Interviewer: The target is a DUF86 domain-containing protein, with this sequence: MSRDDAYLLDLLLMAKDAHEFTKNQTRESFLSDRKGQYAVIRCLEVIGEVSKRLSPETIRRFSSIEWSSMARMRDMLIHSYGKVDLDEIWDTVKEDIPHLIATLEPCIDEFERQ

The starting binder is: DIFRALERAIESDDPDDARAAWVMIRALLYRGDLSDDEYRELIRLYVRLIRRFGPDLFAFFWPFDEDQ

Predicted starting complex, target first:
Amino acid sequence: MSRDDAYLLDLLLMAKDAHEFTKNQTRESFLSDRKGQYAVIRCLEVIGEVSKRLSPETIRRFSSIEWSSMARMRDMLIHSYGKVDLDEIWDTVKEDIPHLIATLEPCIDEFERQ
Amino acid sequence: DIFRALERAIESDDPDDARAAWVMIRALLYRGDLSDDEYRELIRLYVRLIRRFGPDLFAFFWPFDEDQ
């Protein structure tokens, strides 16, 4: 029995956080918001770290998610925070995070079952 | 009973109780010494916490989740 449910809940919460931090921003306001940048970067770091820990079963089940891309994003972020491409972070949050939420949110009732 | 205490903390009007519950739920889940029934109960509590509070209460707290 895989116990990846805790990891998937962490992913969902971090994805929702990243969305919440940016939902009322433009690209321009995000690029000048240091606190928001730090918060979003932390969310993406956790998402990438957790993605590395998922079982092959879970990776297969959620194959529409680009798990390796999330892990690569985390590796890039921990290399040098001061050299991070903030436009790429913004793009990830606006283009990829919604899919992560849409894929995992419907599973929340299933996580409770059993 | 830790599960009843966690449940009460999740239902509390004090958001610091909810944050404390979140920290404890994750600590218990990641210890790895849970029976299957205990694991499922903690997952249910985690889902309930996420549904009640969403991201707003945990976004600021997450960077400081080193308190145990």
């Amino acid at each position: 029995m895989s116990r990846d449910d805790a990891y998937l809940l962490d992913l969902l919460l971090m994805a929702k956080d990243a969305h919440e931090f940016t939902k009322n921003q433009t690209r321009e306001s995000f690029l000048s918001d240091r606190k928001g940048q730090y918060a979003v970067i932390r969310c993406l770091e956790v998402i990438g770290e957790v993605s590395k820990r998922l079982s092959p079963e879970t990776i297969r089940r959620f194959s529409s998610i680009e798990w390796s891309s999330m892990a690569r994003m985390r590796d890039m972020l921990i290399h040098s925070y001061g050299k991070v491409d903030l436009d790429e972070i913004w793009d990830t949050v606006k283009e990829d995070i919604p899919h992560l939420i849409a894929t995992l949110e419907p599973c929340i009732d299933e996580f409770e079952r059993q | 009973d830790i599960f009843r205490a966690l449940e009460r903390a999740i239902e509390s009007d004090d958001p610091d109780d909810a944050r404390a519950a979140w920290v404890m739920i994750r600590a218990l889940l990641y210890r790895g010494d849970l029976s299957d029934d205990e694991y499922r109960e903690l997952i249910r509590l985690y889902v309930r916490l996420i549904r009640r509070f969403g991201p707003d209460l945990f976004a600021f707290f997450w960077p400081f989740d080193e308190d145990q």

Designer: Every structure and binding outcome here is computed, not measured.

Interviewer: Should the binder's Ile50Gly variant bind worse than the starting design, our reference?

Designer: Yes, it is predicted to be worse. Ile50, in helix 3, rests against target Leu9, whereas glycine only grazes target Leu13. Binder Trp22, Pro55 and Trp62 also lose contacts, so removing this hydrophobic side chain seems to loosen the wider interface.

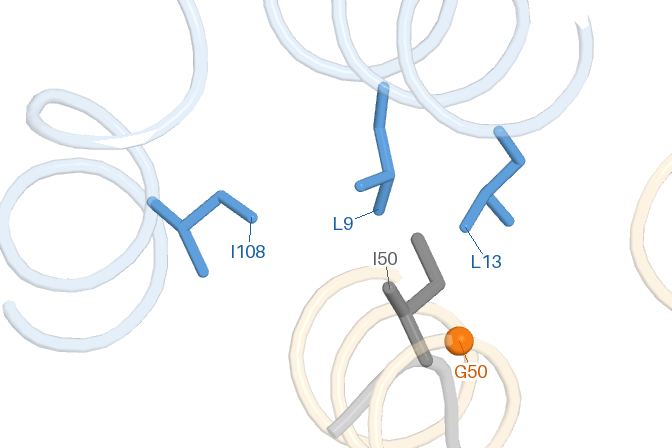
Ile50Gly near Leu9, Leu13 and Ile108, with the old side chain gray, the new residue orange and target residues blue. Here and below, any dashes link polar atoms that lie close in one sampled model; a bond that most other predictions lack is treated as absent in the text.

Interviewer: Is Ser35Tyr an upgrade?

Designer: No, a sideways move in the predictions. Either side chain at this loop position only brushes target Arg3, so the ring adds little.

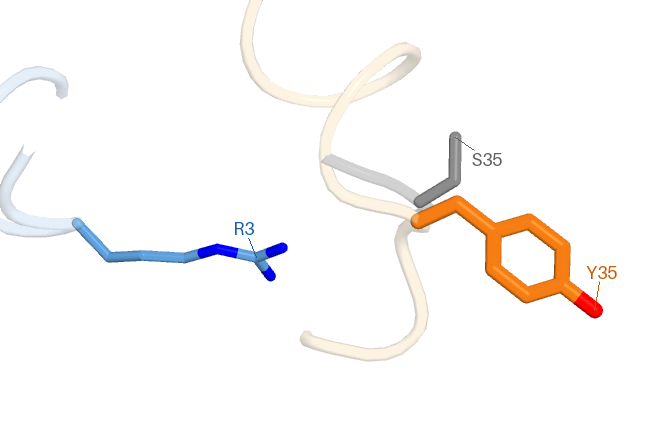
Ser35Tyr beside target Arg3.

Interviewer: Is Pro63Glu an upgrade or a downgrade?

Designer: A predicted upgrade, and it becomes the reference. Neither residue touches the target steadily, but neighboring binder Trp62 gains contact with target Asp10. Replacing proline may relax this part of helix 3 and seat the tryptophan better.

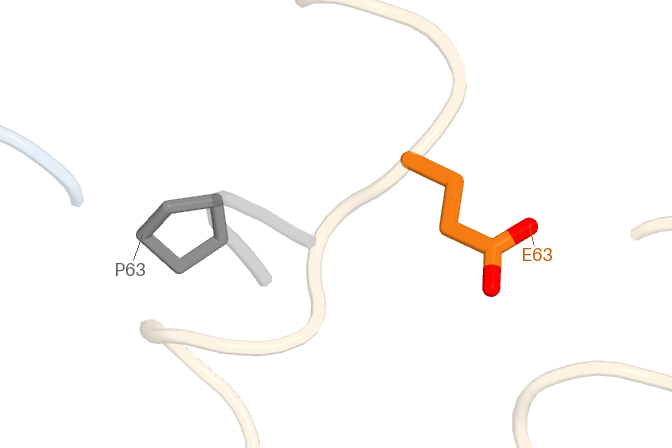
Pro63Glu, with the old binder laid onto the new pose and no target residue close enough to draw.

Interviewer: Is Phe58Ala + Asp65Tyr harmful or helpful?

Designer: Roughly neutral, as modelled, so the reference stays. In helix 3, position 58 trades target Leu13 for Phe21, while Tyr65 lies against target Ala39 and Arg42, where aspartate only skimmed Arg42. The pose shifts, and binder Trp62 loses target Asp10 and Met14. Gains and losses may cancel.

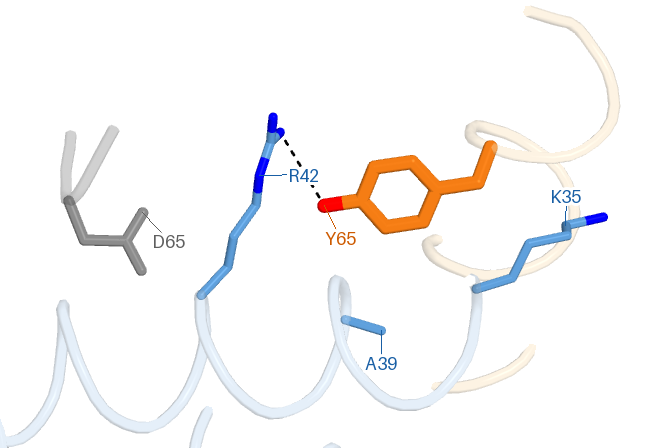
Asp65Tyr near target Lys35, Ala39 and Arg42, with the old binder laid onto the new pose.

Interviewer: How does Arg40Gln + Phe58Arg stack up?

Designer: Behind the reference in predicted binding. In helix 3, position 40 moves its hydrogen bond from the target's Gln114 backbone to that of Phe111. Arg58 leaves target Leu13 for Phe21 and the Glu20 backbone. Lost hydrophobic contact could matter, but neither substitution can be blamed alone.

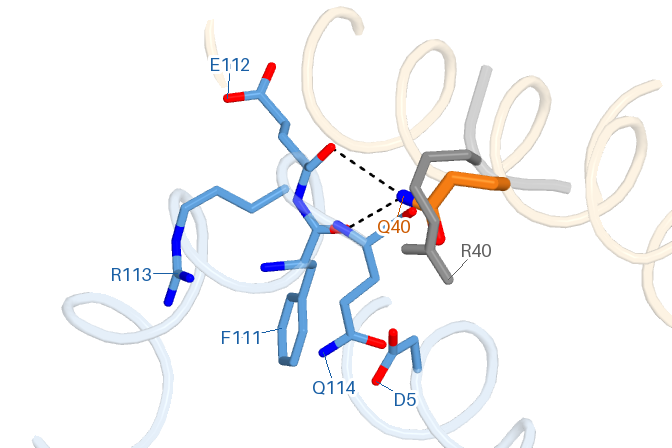
Arg40Gln near target Asp5, Phe111 and Gln114.

Interviewer: Should Ile50Leu bind worse?

Designer: Yes, that is the prediction. In this reference, Ile50 spans target Leu9, Leu13 and Lys16, while leucine keeps only Leu13. The two are equally large but branch differently, which suggests that shape matters here.

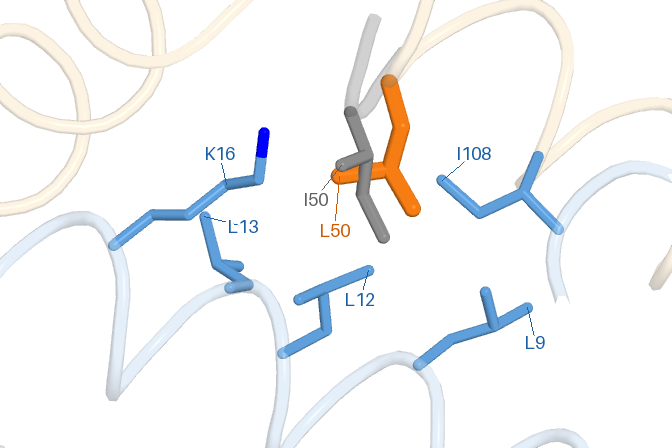
Ile50Leu near target Leu9, Leu13 and Lys16.

Interviewer: Is Arg26Lys an upgrade?

Designer: No, a predicted downgrade. Lysine keeps the salt bridge from helix 2 to target Asp10 but loses arginine's packing against it, and binder Tyr30 slips off target Ala6. Arginine's broad, flat tip apparently supplies more than charge.

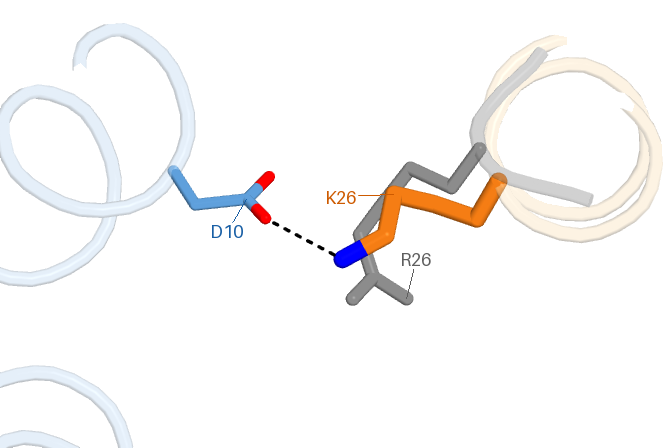
Arg26Lys beside target Asp10.

Interviewer: Is Ala59Ser + Phe64Asn an upgrade or a downgrade?

Designer: A computed downgrade. Both make helix 3 more polar: position 59 nearly lets go of target Phe21, and position 64 leaves target Arg53. The pose shifts, drawing binder Trp62 off target Asp10, Met14 and Val46. Either substitution could be responsible.

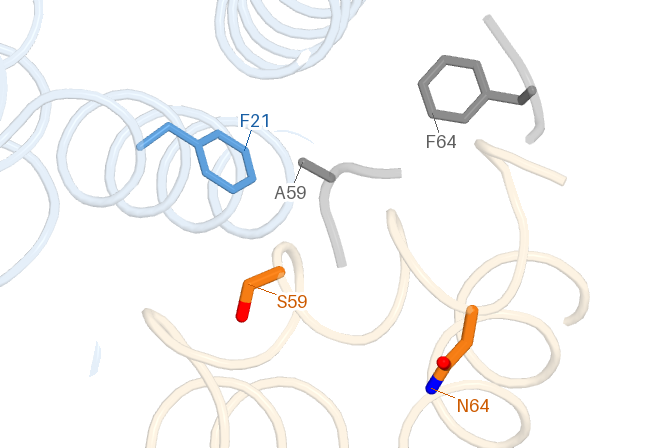
Ala59Ser + Phe64Asn with target Phe21, the old binder laid onto the new pose.

Interviewer: Is Ile50Tyr + Ala59Phe harmful or helpful?

Designer: Harmful, the predictions say. Tyr50 reaches more of the target, including hydrogen bonds to Lys16 and Glu105, but gives up Leu9. Phe59 loses alanine's contact with target Phe21, and binder Arg44 and Arg51 lose contacts too. The added bulk may disturb the fit, though the two effects cannot be separated.

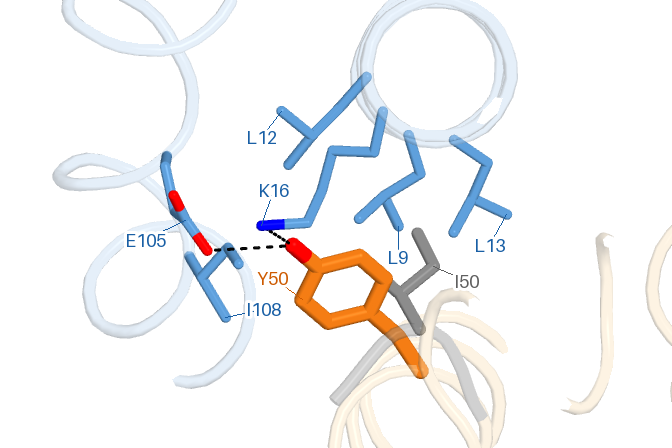
Ile50Tyr near target Leu9, Lys16, Glu105 and Ile108.

Interviewer: How does Tyr39Arg compare with the reference?

Designer: It is expected to fall behind. Tyr39, in helix 3, lies against target Arg3 and hydrogen-bonds to the target's Arg3 and Asp5 backbone. Arginine instead bonds to the target's Ser2 backbone and forms a salt bridge with Asp5, while binder Leu34 and Asp36 both release target Arg3. One new charge pair seems a poor trade for that network.

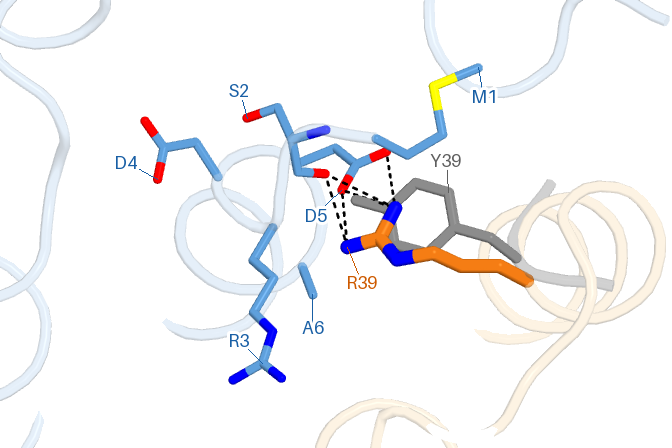
Tyr39Arg near target Ser2, Arg3 and Asp5.

Interviewer: Should Phe58Glu + Trp62Glu bind worse?

Designer: Yes, worse as modelled. Trp62, in helix 3, covers target Asp10, Met14, Arg42 and Val46, whereas glutamate hardly reaches target Lys35. Position 58 moves from target Leu13 to Phe21, and the pose shifts. Carboxylates are probably poor replacements for rings on this partly hydrophobic surface.

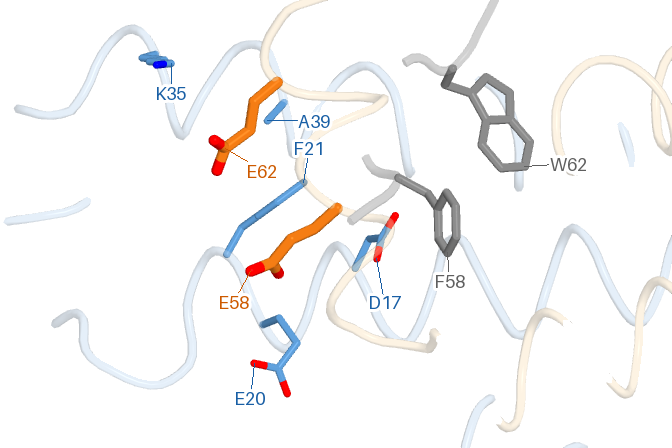
Phe58Glu + Trp62Glu near target Phe21 and Lys35, with the old binder laid onto the new pose.

Interviewer: Is Ile50Gly an upgrade now that the reference carries Glu63?

Designer: No, a large predicted downgrade, with no reliable pose to inspect. Glycine has no side chain to cover target Leu9, Leu13 and Lys16, and it may also destabilize the helix.

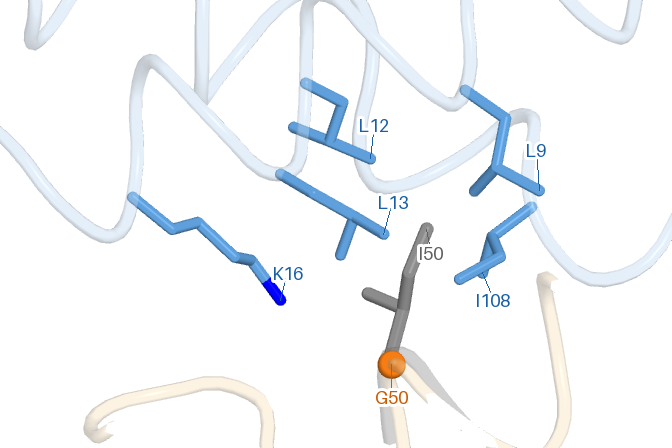
Ile50Gly near target Leu9, Leu13 and Lys16.

Interviewer: Is Leu29Ser + Ile43Met an upgrade or a downgrade?

Designer: A large downgrade in the predictions, which cannot place the binder with confidence. In the reference, Leu29 in helix 2 meets target Ala6, and Ile43 in helix 3 nestles among target Asp5, Ala6, Leu9 and Phe111. Small, polar serine and flexible methionine could each spoil that hydrophobic cluster.

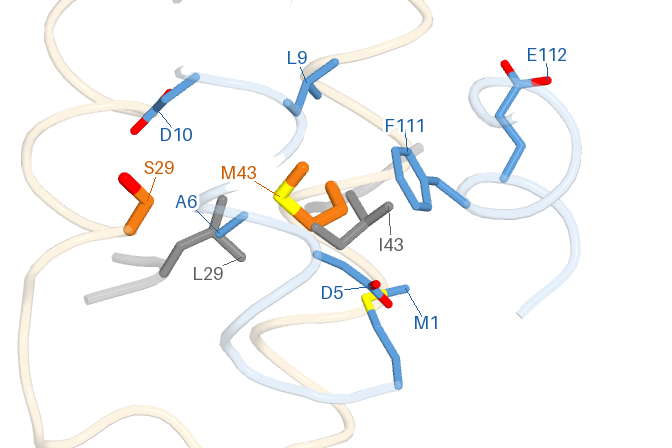
Leu29Ser + Ile43Met near target Asp5, Ala6, Leu9 and Phe111.

Interviewer: Is Glu66Arg harmful or helpful?

Designer: It is predicted to be harmful. Glu66, in the binder's tail, forms a salt bridge with target Arg42. Arginine makes no lasting contact, presumably because like charges repel.

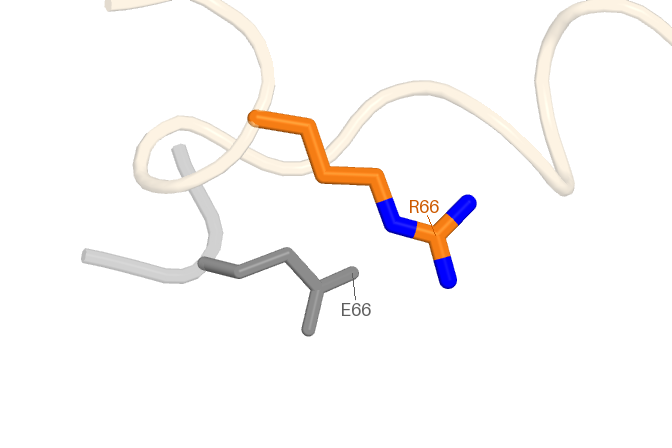
Glu66Arg, with the old binder laid onto the new pose and no target residue close enough to draw.

Interviewer: How does Tyr30Trp stack up?

Designer: Behind, by the computation. Tryptophan still sits against target Ala6 and Tyr7 from helix 2, but loses the hydrogen bond to target Asp10. That points to a role for tyrosine's hydroxyl.

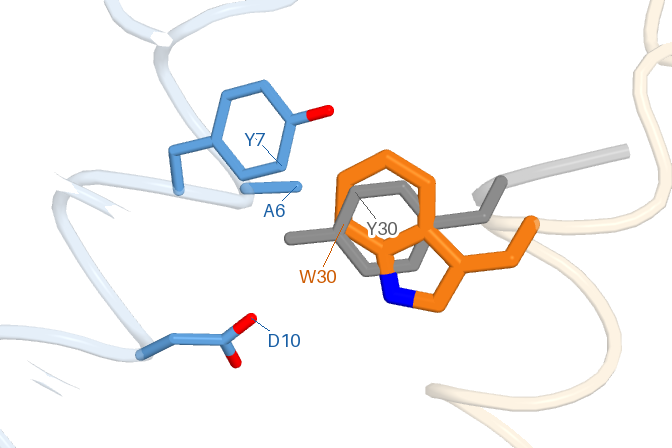
Tyr30Trp near target Ala6, Tyr7 and Asp10.

Interviewer: Should Tyr46Trp bind worse?

Designer: Yes, it is expected to. From helix 3, tryptophan adds target Ala6 and Leu13 to tyrosine's contacts with Leu9 and Asp10, but drops the Asp10 hydrogen bond. Binder Ile50, Arg51 and Phe58 each lose a contact, perhaps displaced by the larger ring.

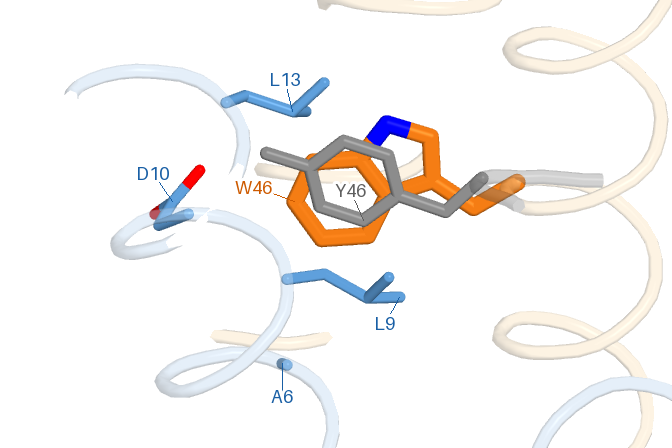
Tyr46Trp near target Ala6, Leu9, Asp10 and Leu13.

Interviewer: Is Leu34Val + Val47Ala an upgrade?

Designer: Yes, a predicted upgrade, and the new reference. Loop position 34 keeps its backbone hydrogen bond to target Arg3. In helix 3, Ala47 retains target Leu9 and Ile108 but leaves Glu112. Binder Arg48 and Arg51 now lie against that glutamate, and Ile50 reaches target Ile108, although binder Arg40 and Arg44 each lose an interaction. The smaller side chain may let the helix settle closer, but this pair alone cannot show that.

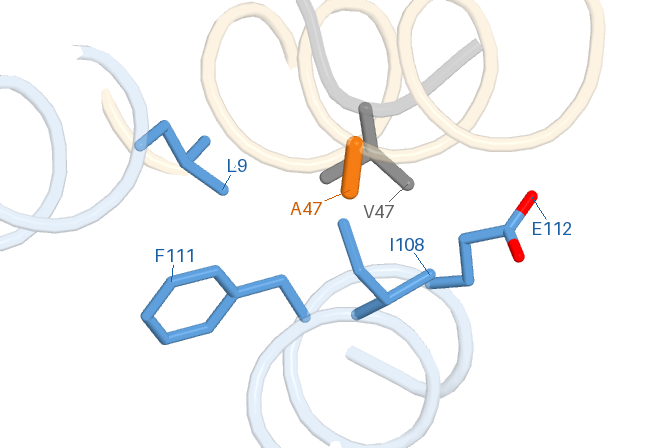
Val47Ala near target Leu9, Ile108 and Glu112.

Interviewer: Is Tyr30Leu an upgrade or a downgrade?

Designer: A modelled downgrade. Leucine has no stable contact where tyrosine met target Ala6, Tyr7 and Asp10. As with tryptophan, the Asp10 hydrogen bond disappears, strengthening the case for tyrosine.

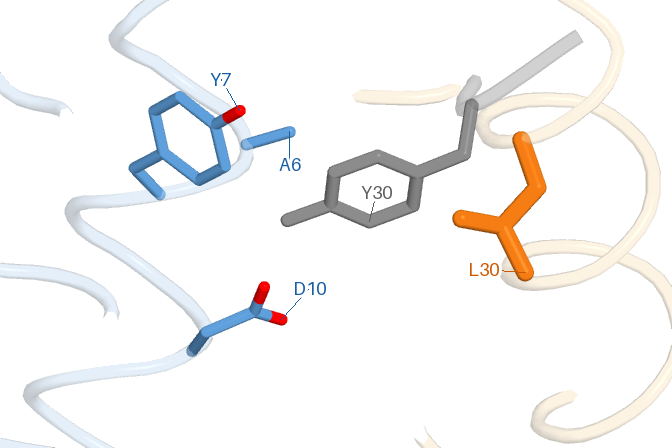
Tyr30Leu near target Ala6, Tyr7 and Asp10.

Interviewer: Is Val34Leu harmful or helpful?

Designer: Neither, in the predictions, so valine stays. Both residues bond to target Arg3 through their backbone. Since restoring leucine changes little, Val47Ala probably accounts for the earlier gain.

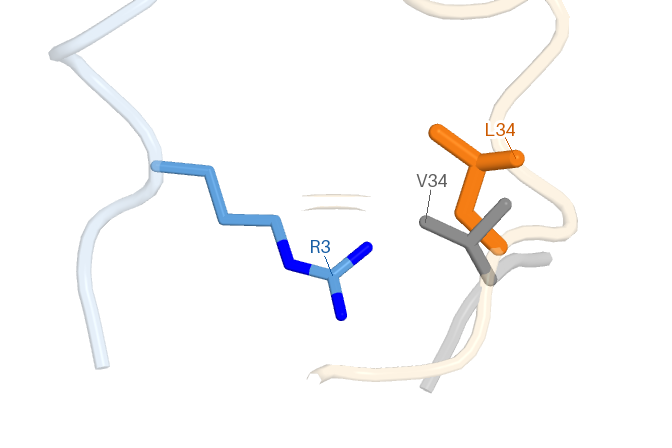
Val34Leu beside target Arg3.

Interviewer: Which design comes out best overall?

Designer: The one carrying Leu34Val + Val47Ala + Pro63Glu. It is predicted to bind far better than the start, with a confidently modelled interface.

Its sequence is: DIFRALERAIESDDPDDARAAWVMIRALLYRGDVSDDEYRELIRLYARLIRRFGPDLFAFFWEFDEDQ

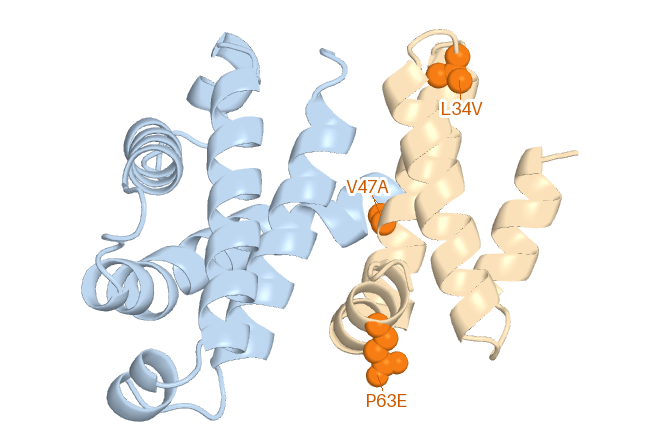
The final complex, with the target pale blue, the binder pale orange and side chains that differ from the start as orange spheres.

Interviewer: What does this target want from a binder?

Designer: The predictions favor a closely fitted hydrophobic center over target Ala6, Leu9 and Ile108, with binder Ile50 and a small Ala47. Binder Leu29 and Ile43 belong there too, though they are only changed together.

Target Asp10 favors hydrogen bonds from binder Tyr30 and Tyr46 and a salt bridge from binder Arg26. Target Arg3 is held by binder Tyr39, Asp36 and the loop backbone, where side chains 34 and 35 tolerate the changes tried. Binder Arg48 and Arg51 complement target Glu112. Near target Arg42, the predictions favor keeping binder Trp62 and Glu66, with glutamate rather than proline at binder position 63.

They disfavor shrinking or reshaping binder Ile50, replacing those hydrogen-bonding tyrosines, and facing target Arg42 with a positive charge. Extra bulk offers no predicted benefit when it costs the contacts around it.